A tryptophan, set beside an alanine in a short helix, marks one side of the binding site on the target, a DUF262 domain-containing protein from Desulfovibrio sp.

Target sequence: MRQWRGSWFHAQDRAYCLEQVLPRGFHRDLLPGERPLGAFVLPPFQRPSVWTVQQQVRLIESILDELPVPPYVVNKDLEDGYRYDRWLLDGQQRITAVLGFVNGEFPVRGLKFADVGKSDQAWFMNRPFHCLETELRDEMLLQDVYERLAYGGTPHQPPTCTVPGQGNTGSSTGRAAD

Starting sequence of the 63-residue minibinder: SKERLIRRIKSDIDDLANHPEFYGSLIEAAGGDVDDQIEIARHFAQRAQVTIAMIQETLRKLQ

This is the structural model for those sequences.
């Protein structure tokens, strides 16, 4: 009998802060199609960043105002080879915005990050930014997670009676703007 | 399994070892401003405590 309930996806919530996204060395060389973003690896199937500078500024303002920031999703793969370690499955836009500000790419409230007082820089980097950590080693599953988190499933398709995964996905890609 | 939990602890230790450079460089950049240096140290301590708590939680699962 088919089960209606059941889950193959498991993630652990890590109460990290913004500092966690800063660049650090990788355990391996990146493969063709992979790109670095801070501490993370963008999978070959990851879409380009699409936020405007205004959207990035608004995220930083939300952090300054202590609004909750949605967690990002990253994969851990600590087996030999580290093949899928630090693959970023969700949160590319938010992480890009944080890194852009820290790297001086735009001002917020009139100041670039380097011109903010040093204690306020430390305070900022200690703002909460939760991470959901997965432990997947199957690239097809990793891509499926990415697509579900970024698009809520497939992008909108013409109306059709497709049995598997029936697909009245909306015309917008809700999580893709993240 | 115990092996997975040990790998997680090592990952957290590695992450903790990479964090002090940012806060340490800020303390140096604050120059002689003792009030700023104290506040930066407080933020580092808060950050490190979170990672230490995660390691301790994983250690409890190994008992």
């Amino acid at each position: 009998m088919r089960q209606w309930r059941g889950s193959w996806f498991h993630a652990q919530d890590r109460a990290y802060c913004l500092e966690q996204v800063l660049p650090r060395g990788f355990h391996r060389d990146l493969l063709p199609g992979e790109r670095p973003l801070g501490a993370f690896v963008l999978p070959p199937f990851q879409r380009p960043s699409v936020w405007t500078v205004q959207q990035q500024v608004r995220l930083i303002e939300s952090i300054l105002d202590e609004l909750p920031v949605p967690p990002y999703v990253v994969n851990k793969d600590l087996e030999d080879g580290y093949r899928y370690d630090r693959w970023l499955l969700d949160g590319q836009q938010r992480i890009t915005a944080v890194l852009g500000f820290v790297n001086g790419e735009f001002p917020v409230r009139g100041l670039k990050f380097a011109d903010v007082g040093k204690s306020d820089q430390a305070w900022f980097m200690n703002r909460p930014f939760h991470c959901l950590e997965t432990e997947l080693r199957d690239e097809m599953l990793l891509q499926d997670v990415y697509e579900r988190l970024a698009y809520g499933g497939t992008p909108h398709q013409p109306p059709t009676c497709t049995v598997p995964g029936q697909g009245n996905t909306g015309s917008s890609t809700g999580r893709a703007a993240d | 399994s115990k092996e997975r939990l040990i790998r997680r602890i090592k990952s957290d230790i590695d992450d903790l070892a990479n964090h002090p450079e940012f806060y340490g460089s800020l303390i140096e950049a604050a120059g002689g401003d003792v009030d700023d240096q104290i506040e930066i140290a407080r933020h580092f301590a808060q950050r490190a405590q979170v990672t230490i708590a995660m390691i301790q939680e994983t250690l409890r699962k190994l008992q």

The binder's first helix ran from the target's E135 and L78, past its charged E19 and R24, to its A122. The second helix ran back from target S119 and W123 to target R14 and Y16. Nothing was measured in a laboratory: every structure and outcome here was computed. Each variant was built on the current lead and compared with it, and all edits refer to the binder.

## Variant 1: I40N/M54V

Following I40N/M54V, the binder was predicted to bind less tightly. In the second helix, I40 had packed against target K118, S119 and A122, and M54 against target R14, A15 and Y16. The variant could not be placed reliably, so its contacts were unknown. Either a polar asparagine or a shorter valine might have cost nonpolar packing.

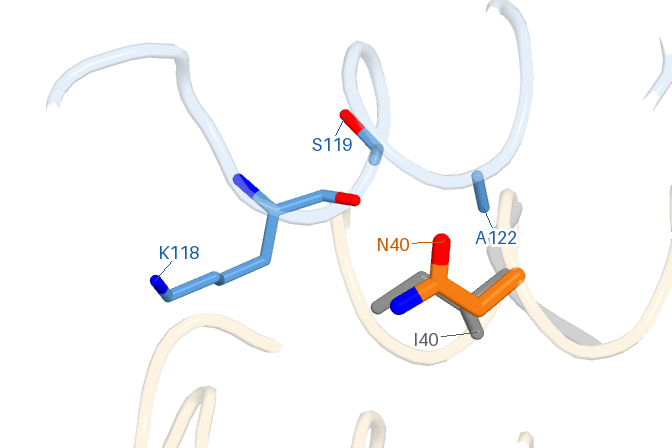
I40N near target K118, S119 and A122, with the variant laid onto the earlier pose (old side chain gray, new orange, target blue). Dashes in these pictures mark polar contacts in a single prediction; only those that persist from model to model count as bonds in the text.

## Variant 2: R4W/A29S

The bottom line on R4W/A29S was essentially unchanged predicted binding. Early in the first helix, tryptophan traded arginine's salt bridge to target E135 for added packing on target L78. Serine rested on target K118 as alanine had. Both positions appeared tolerant, and the starting design remained the lead.

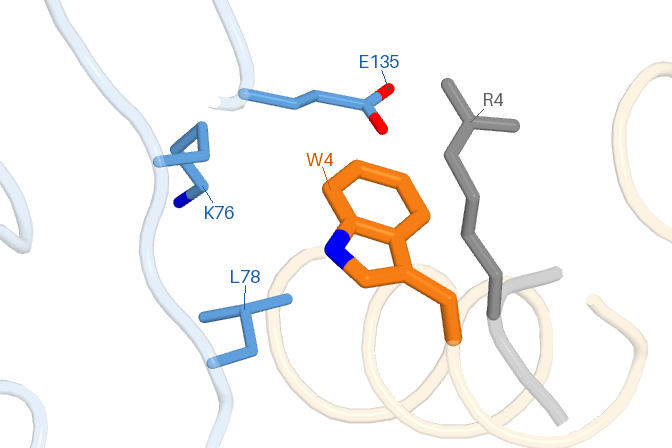
R4W beside target K76, L78 and E135.

## Variant 3: H43L/M54Y

The modelled grip of the H43L/M54Y variant tightened greatly. Leucine kept histidine's packing on target A122 and W123 and added packing and a backbone hydrogen bond to target N126. Tyrosine still lay against target R14 and Y16, and now hydrogen-bonded to the backbone of target A15. Binder Y23 also gained contacts with target E19 and N126. Leucine plausibly suited the nonpolar patch, while tyrosine offered both a ring and a polar tip, but their contributions could not be separated. This became the current lead.

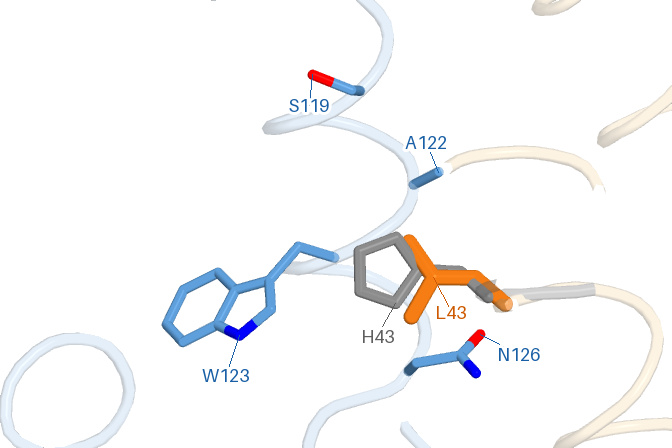
H43L among target S119, A122, W123 and N126.

## Variant 4: D15V/L26E

With D15V/L26E, the binder was expected to bind far less tightly. Valine packed on target Y16 but could not replace aspartate's hydrogen bond to target Q20 or its salt bridge to target R24. Glutamate only grazed target K118 and Q121, whereas leucine had covered target Q121 and A122. Each edit seemed to put the wrong polarity against its surroundings.

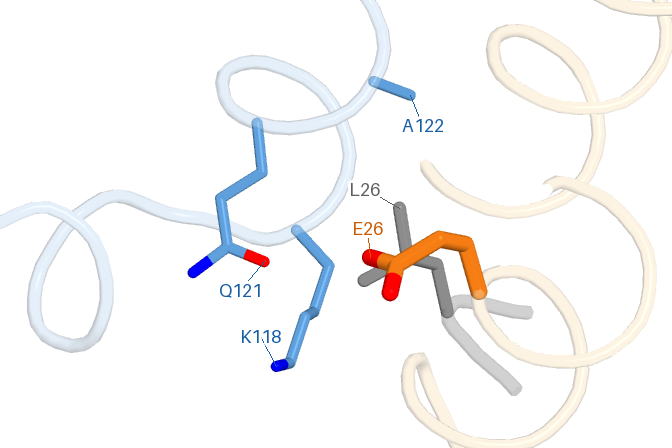
L26E near target K118, Q121 and A122.

## Variant 5: N18Y/Y54Q

For N18Y/Y54Q, the result was much poorer predicted binding. Position 18 packed on target R24 before and after. Q54 still touched target R14 and Y16 but lacked the ring and the hydrogen bond to the target's A15 backbone, making it the likelier, though unproven, cause.

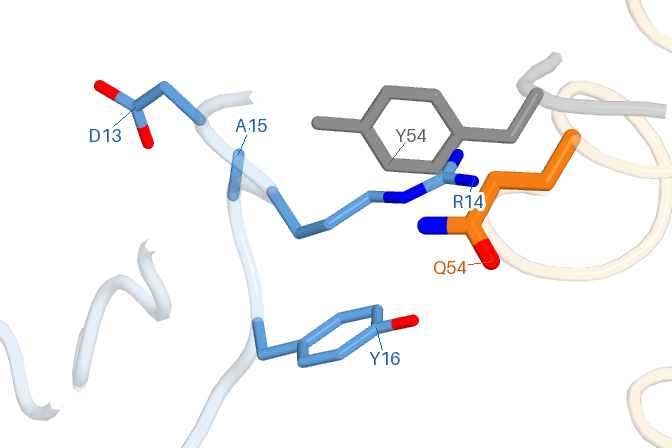
Y54Q beside target D13, R14, A15 and Y16.

## Variant 6: I40E/V50A

The computed grip of I40E/V50A loosened sharply. Glutamate left isoleucine's place against target K118, S119 and A122, forming hydrogen bonds to target W123 and N126 and a salt bridge to target R127. Alanine lost valine's faint contact with target A15 and Y16. The binder shifted, and the new polar contacts apparently failed to repay the lost fit.

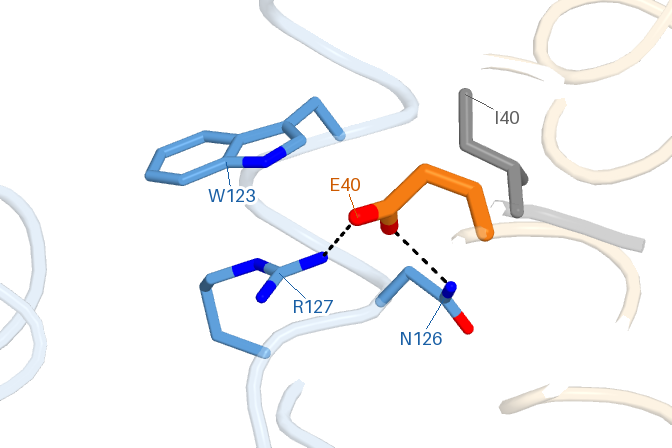
I40E with target W123, N126 and R127, the old binder laid onto the new pose.

## Variant 7: R7Y/H19R

After R7Y/H19R, weaker binding was predicted. Y7 kept packing on target L78 but gave up the salt bridge to target E79. Binder R19 replaced histidine's hydrogen bond to target E19 with a salt bridge, yet also approached the positive target R24. That repulsion, or the lost bridge at position 7, may have outweighed the gain.

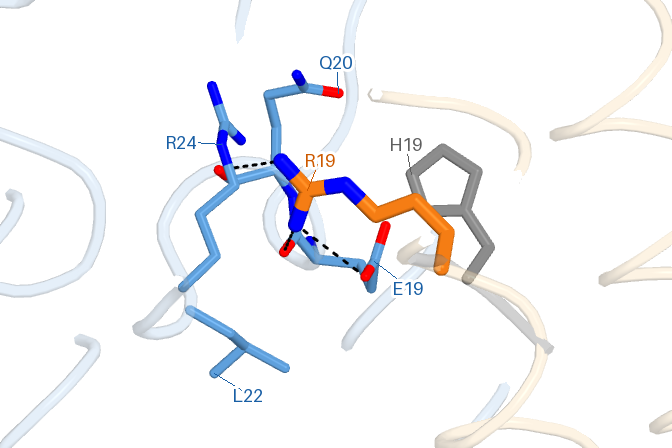
H19R among target E19, Q20, L22 and R24.

## Variant 8: H19K/F22V

The verdict on H19K/F22V was much poorer modelled binding. Lysine formed a salt bridge with target E19 while binder R47 lost its own, suggesting competition for one carboxylate. Valine retained phenylalanine's contact with target L22 but fell short of target M125. Neighboring binder Y23 also lost its packing.

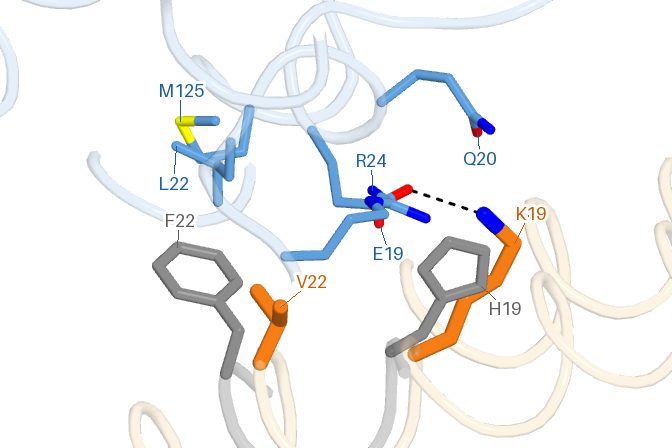
F22V and H19K with target E19, Q20, L22, R24 and M125.

## Variant 9: F22M/D36S

The predicted grip of F22M/D36S neither tightened nor loosened appreciably. Methionine exchanged contact with target L22 for target E19 and still reached target M125, so reach may have mattered more than aromaticity. Serine lost aspartate's hydrogen bond to target S119 without evident cost. The lead was unchanged.

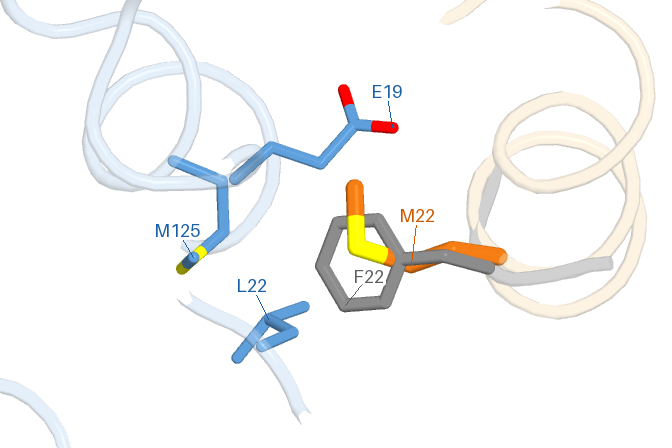
F22M beside target E19, L22 and M125.

## Variant 10: Y23F

Following Y23F, the binder was expected to bind less tightly. The ring still packed on target A122, but the hydrogen bond to target N126 and the packing on target E19 disappeared. Since only a hydroxyl had been removed, that group evidently helped, perhaps by positioning the ring.

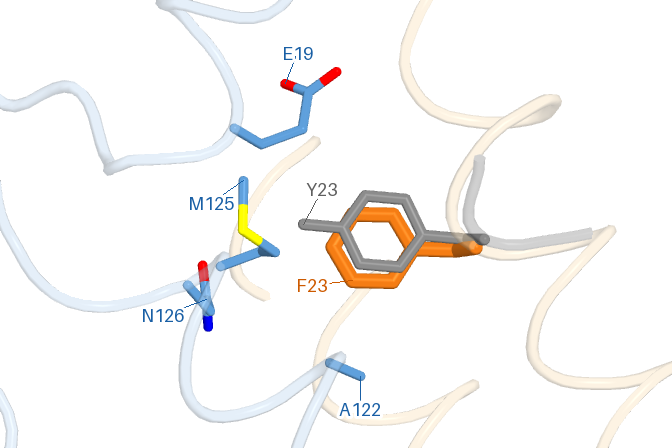
Y23F among target E19, A122, M125 and N126.

## Variant 11: S11N/L26Y

S11N/L26Y came out with far poorer predicted binding. Asparagine lost serine's hydrogen bond to target K76 and only brushed target L78. Tyrosine kept leucine's contacts, adding packing on target K118 and a hydrogen bond to target Q121. However, binder Y23 came away from target E19 and A122, possibly crowded by the larger neighbor.

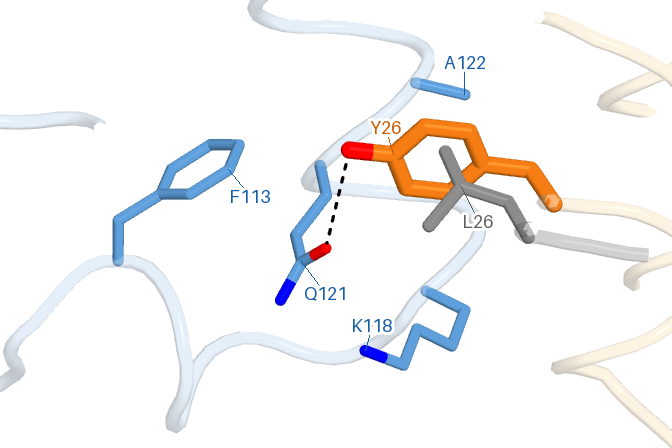
L26Y near target F113, K118, Q121 and A122.

## Variant 12: H19S

The modelled grip of the H19S variant tightened. Serine made only glancing contact with target E19, to which histidine had hydrogen-bonded, and binder R47 exchanged a hydrogen bond to target Q20 for packing. These contacts did not explain the gain, although a small, neutral residue may have eased crowding among the charges. H19S was carried into the current lead.

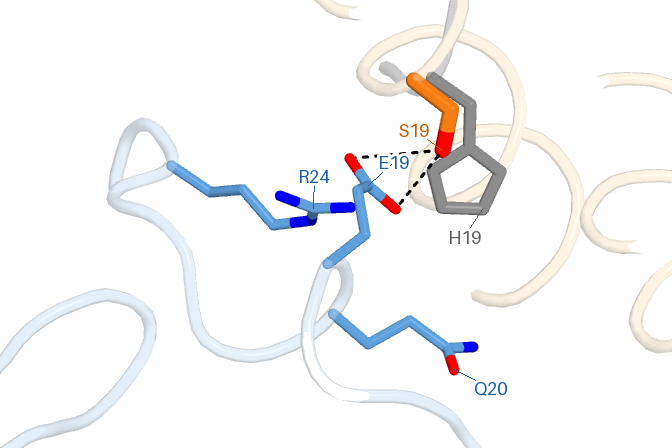
H19S near target E19, Q20 and R24.

## Variant 13: R47Q

With R47Q, the binder was predicted to hold less tightly. Glutamine packed on target C17 and hydrogen-bonded to target E19, replacing arginine's salt bridge there and its packing on target Q20. The charge pair was apparently worth more than relief from the nearby positive target R24.

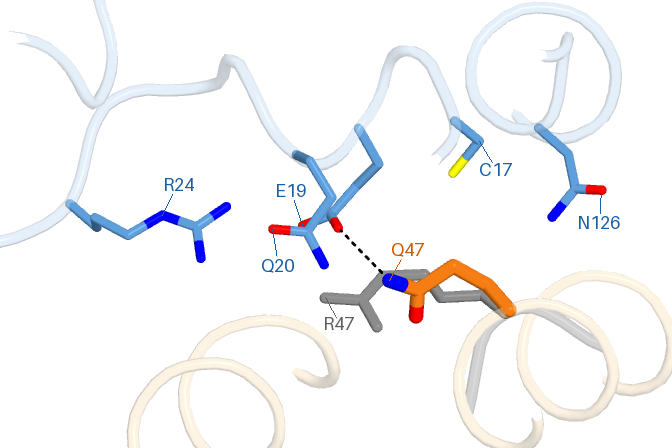
R47Q among target C17, E19, Q20, R24 and N126.

## Variant 14: F22Y/Y23F

The bottom line on F22Y/Y23F was much poorer computed binding. Binder Y22 kept target M125 but lost target L22, while F23 again lost its contacts with target E19 and N126. Y23F had been unfavorable alone and probably contributed, and a hydroxyl on the neighboring ring did not compensate.

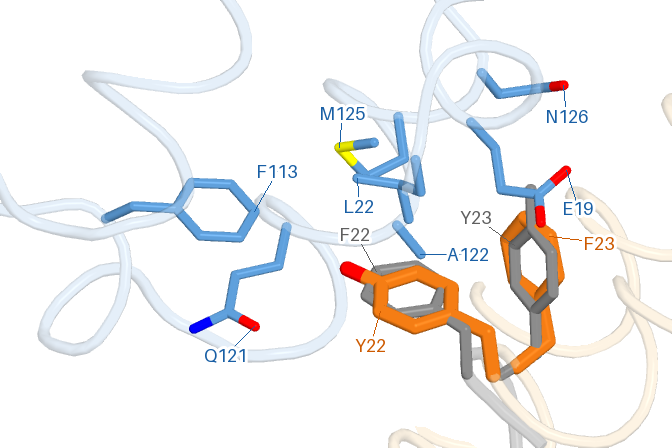
F22Y and Y23F with target E19, L22, F113, Q121, A122, M125 and N126.

## Variant 15: P20G/F22Y

The predicted grip of P20G/F22Y tightened. With binder Y23 retained, Y22 kept phenylalanine's packing on target L22 and M125 and added target E19. Binder position 20 made no lasting target contact either way, but glycine may have let the backbone settle differently. Farther along, binder R7 switched its salt bridge from target E79 to D80, and binder R8 hydrogen-bonded to target Y16. Neither edit could be credited alone, and both entered the current lead.

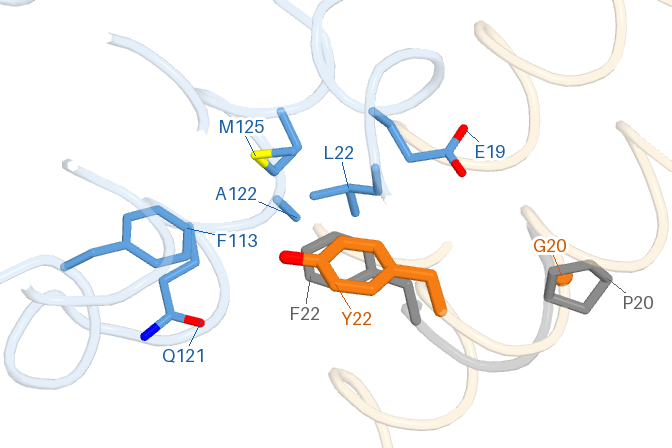
F22Y and P20G with target E19, L22, F113, Q121, A122 and M125.

## Variant 16: S11Q/A30D

Following S11Q/A30D, the binder was expected to bind about as tightly as the current lead. Where serine had skimmed target K76, glutamine hydrogen-bonded to target H27, K76 and D85. Aspartate packed on target K118, which alanine had hardly reached. Losses elsewhere may have cancelled these gains: binder D15 released target Q20, and binder R47 lost its salt bridge to target E19. The edits were not kept.

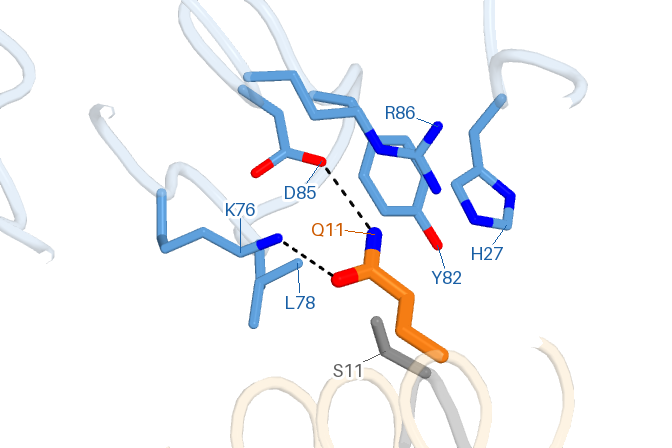
S11Q among target H27, K76, L78, Y82, D85 and R86.

## Variant 17: I40M

The outcome of I40M was far poorer predicted binding. Methionine touched only target K118, losing isoleucine's packing on target S119 and A122. Because this single edit kept the position nonpolar, isoleucine's compact, branched shape seemed to matter as well as its hydrophobicity.

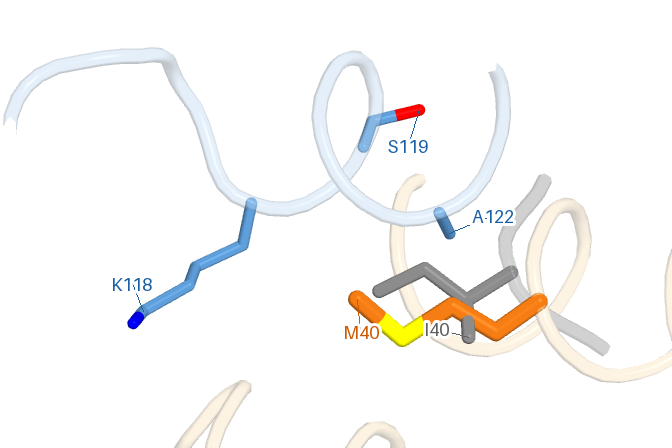
I40M beside target K118, S119 and A122.

## What the predictions favor

The best design was variant 15, carrying H19S/P20G/F22Y/H43L/M54Y. It had a confidently modelled interface and was predicted to bind far better than the start.

Final sequence: SKERLIRRIKSDIDDLANSGEYYGSLIEAAGGDVDDQIEIARLFAQRAQVTIAYIQETLRKLQ

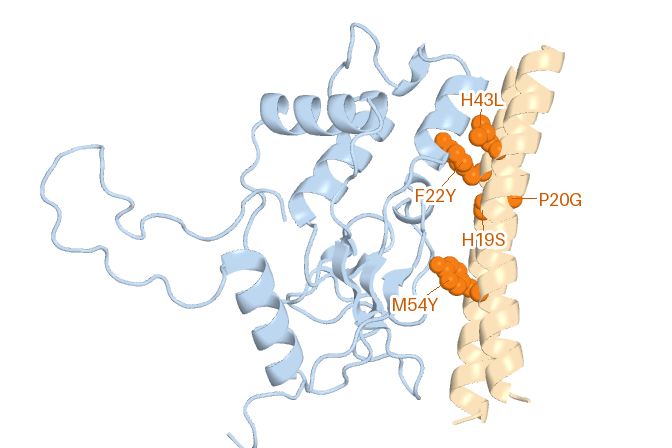
The final complex, with the target pale blue, the binder pale orange and side chains that differ from the start as orange spheres.

The predictions favored close nonpolar packing around target A122, supplied by binder Y23, L26, I40 and L43. Single edits supported isoleucine at 40 and the tyrosine hydroxyl at 23, although the latter's hydrogen bond to target N126 was absent from the final model. Binder position 22 appeared to need enough length to reach target M125, and tyrosine at 54 suited the target's R14 to Y16 stretch, though both were tested only in paired edits.

Around target E19 and R24, the favored binder arrangement was arginine at 47, aspartate at 15 and a small, neutral serine at 19. Binder positions 4, 29, 30 and 36 appeared more forgiving. The predictions argued against any of the tested replacements for I40 and, less directly, against charge or extra bulk at 26, a short side chain at 22, and a long positive one at 19.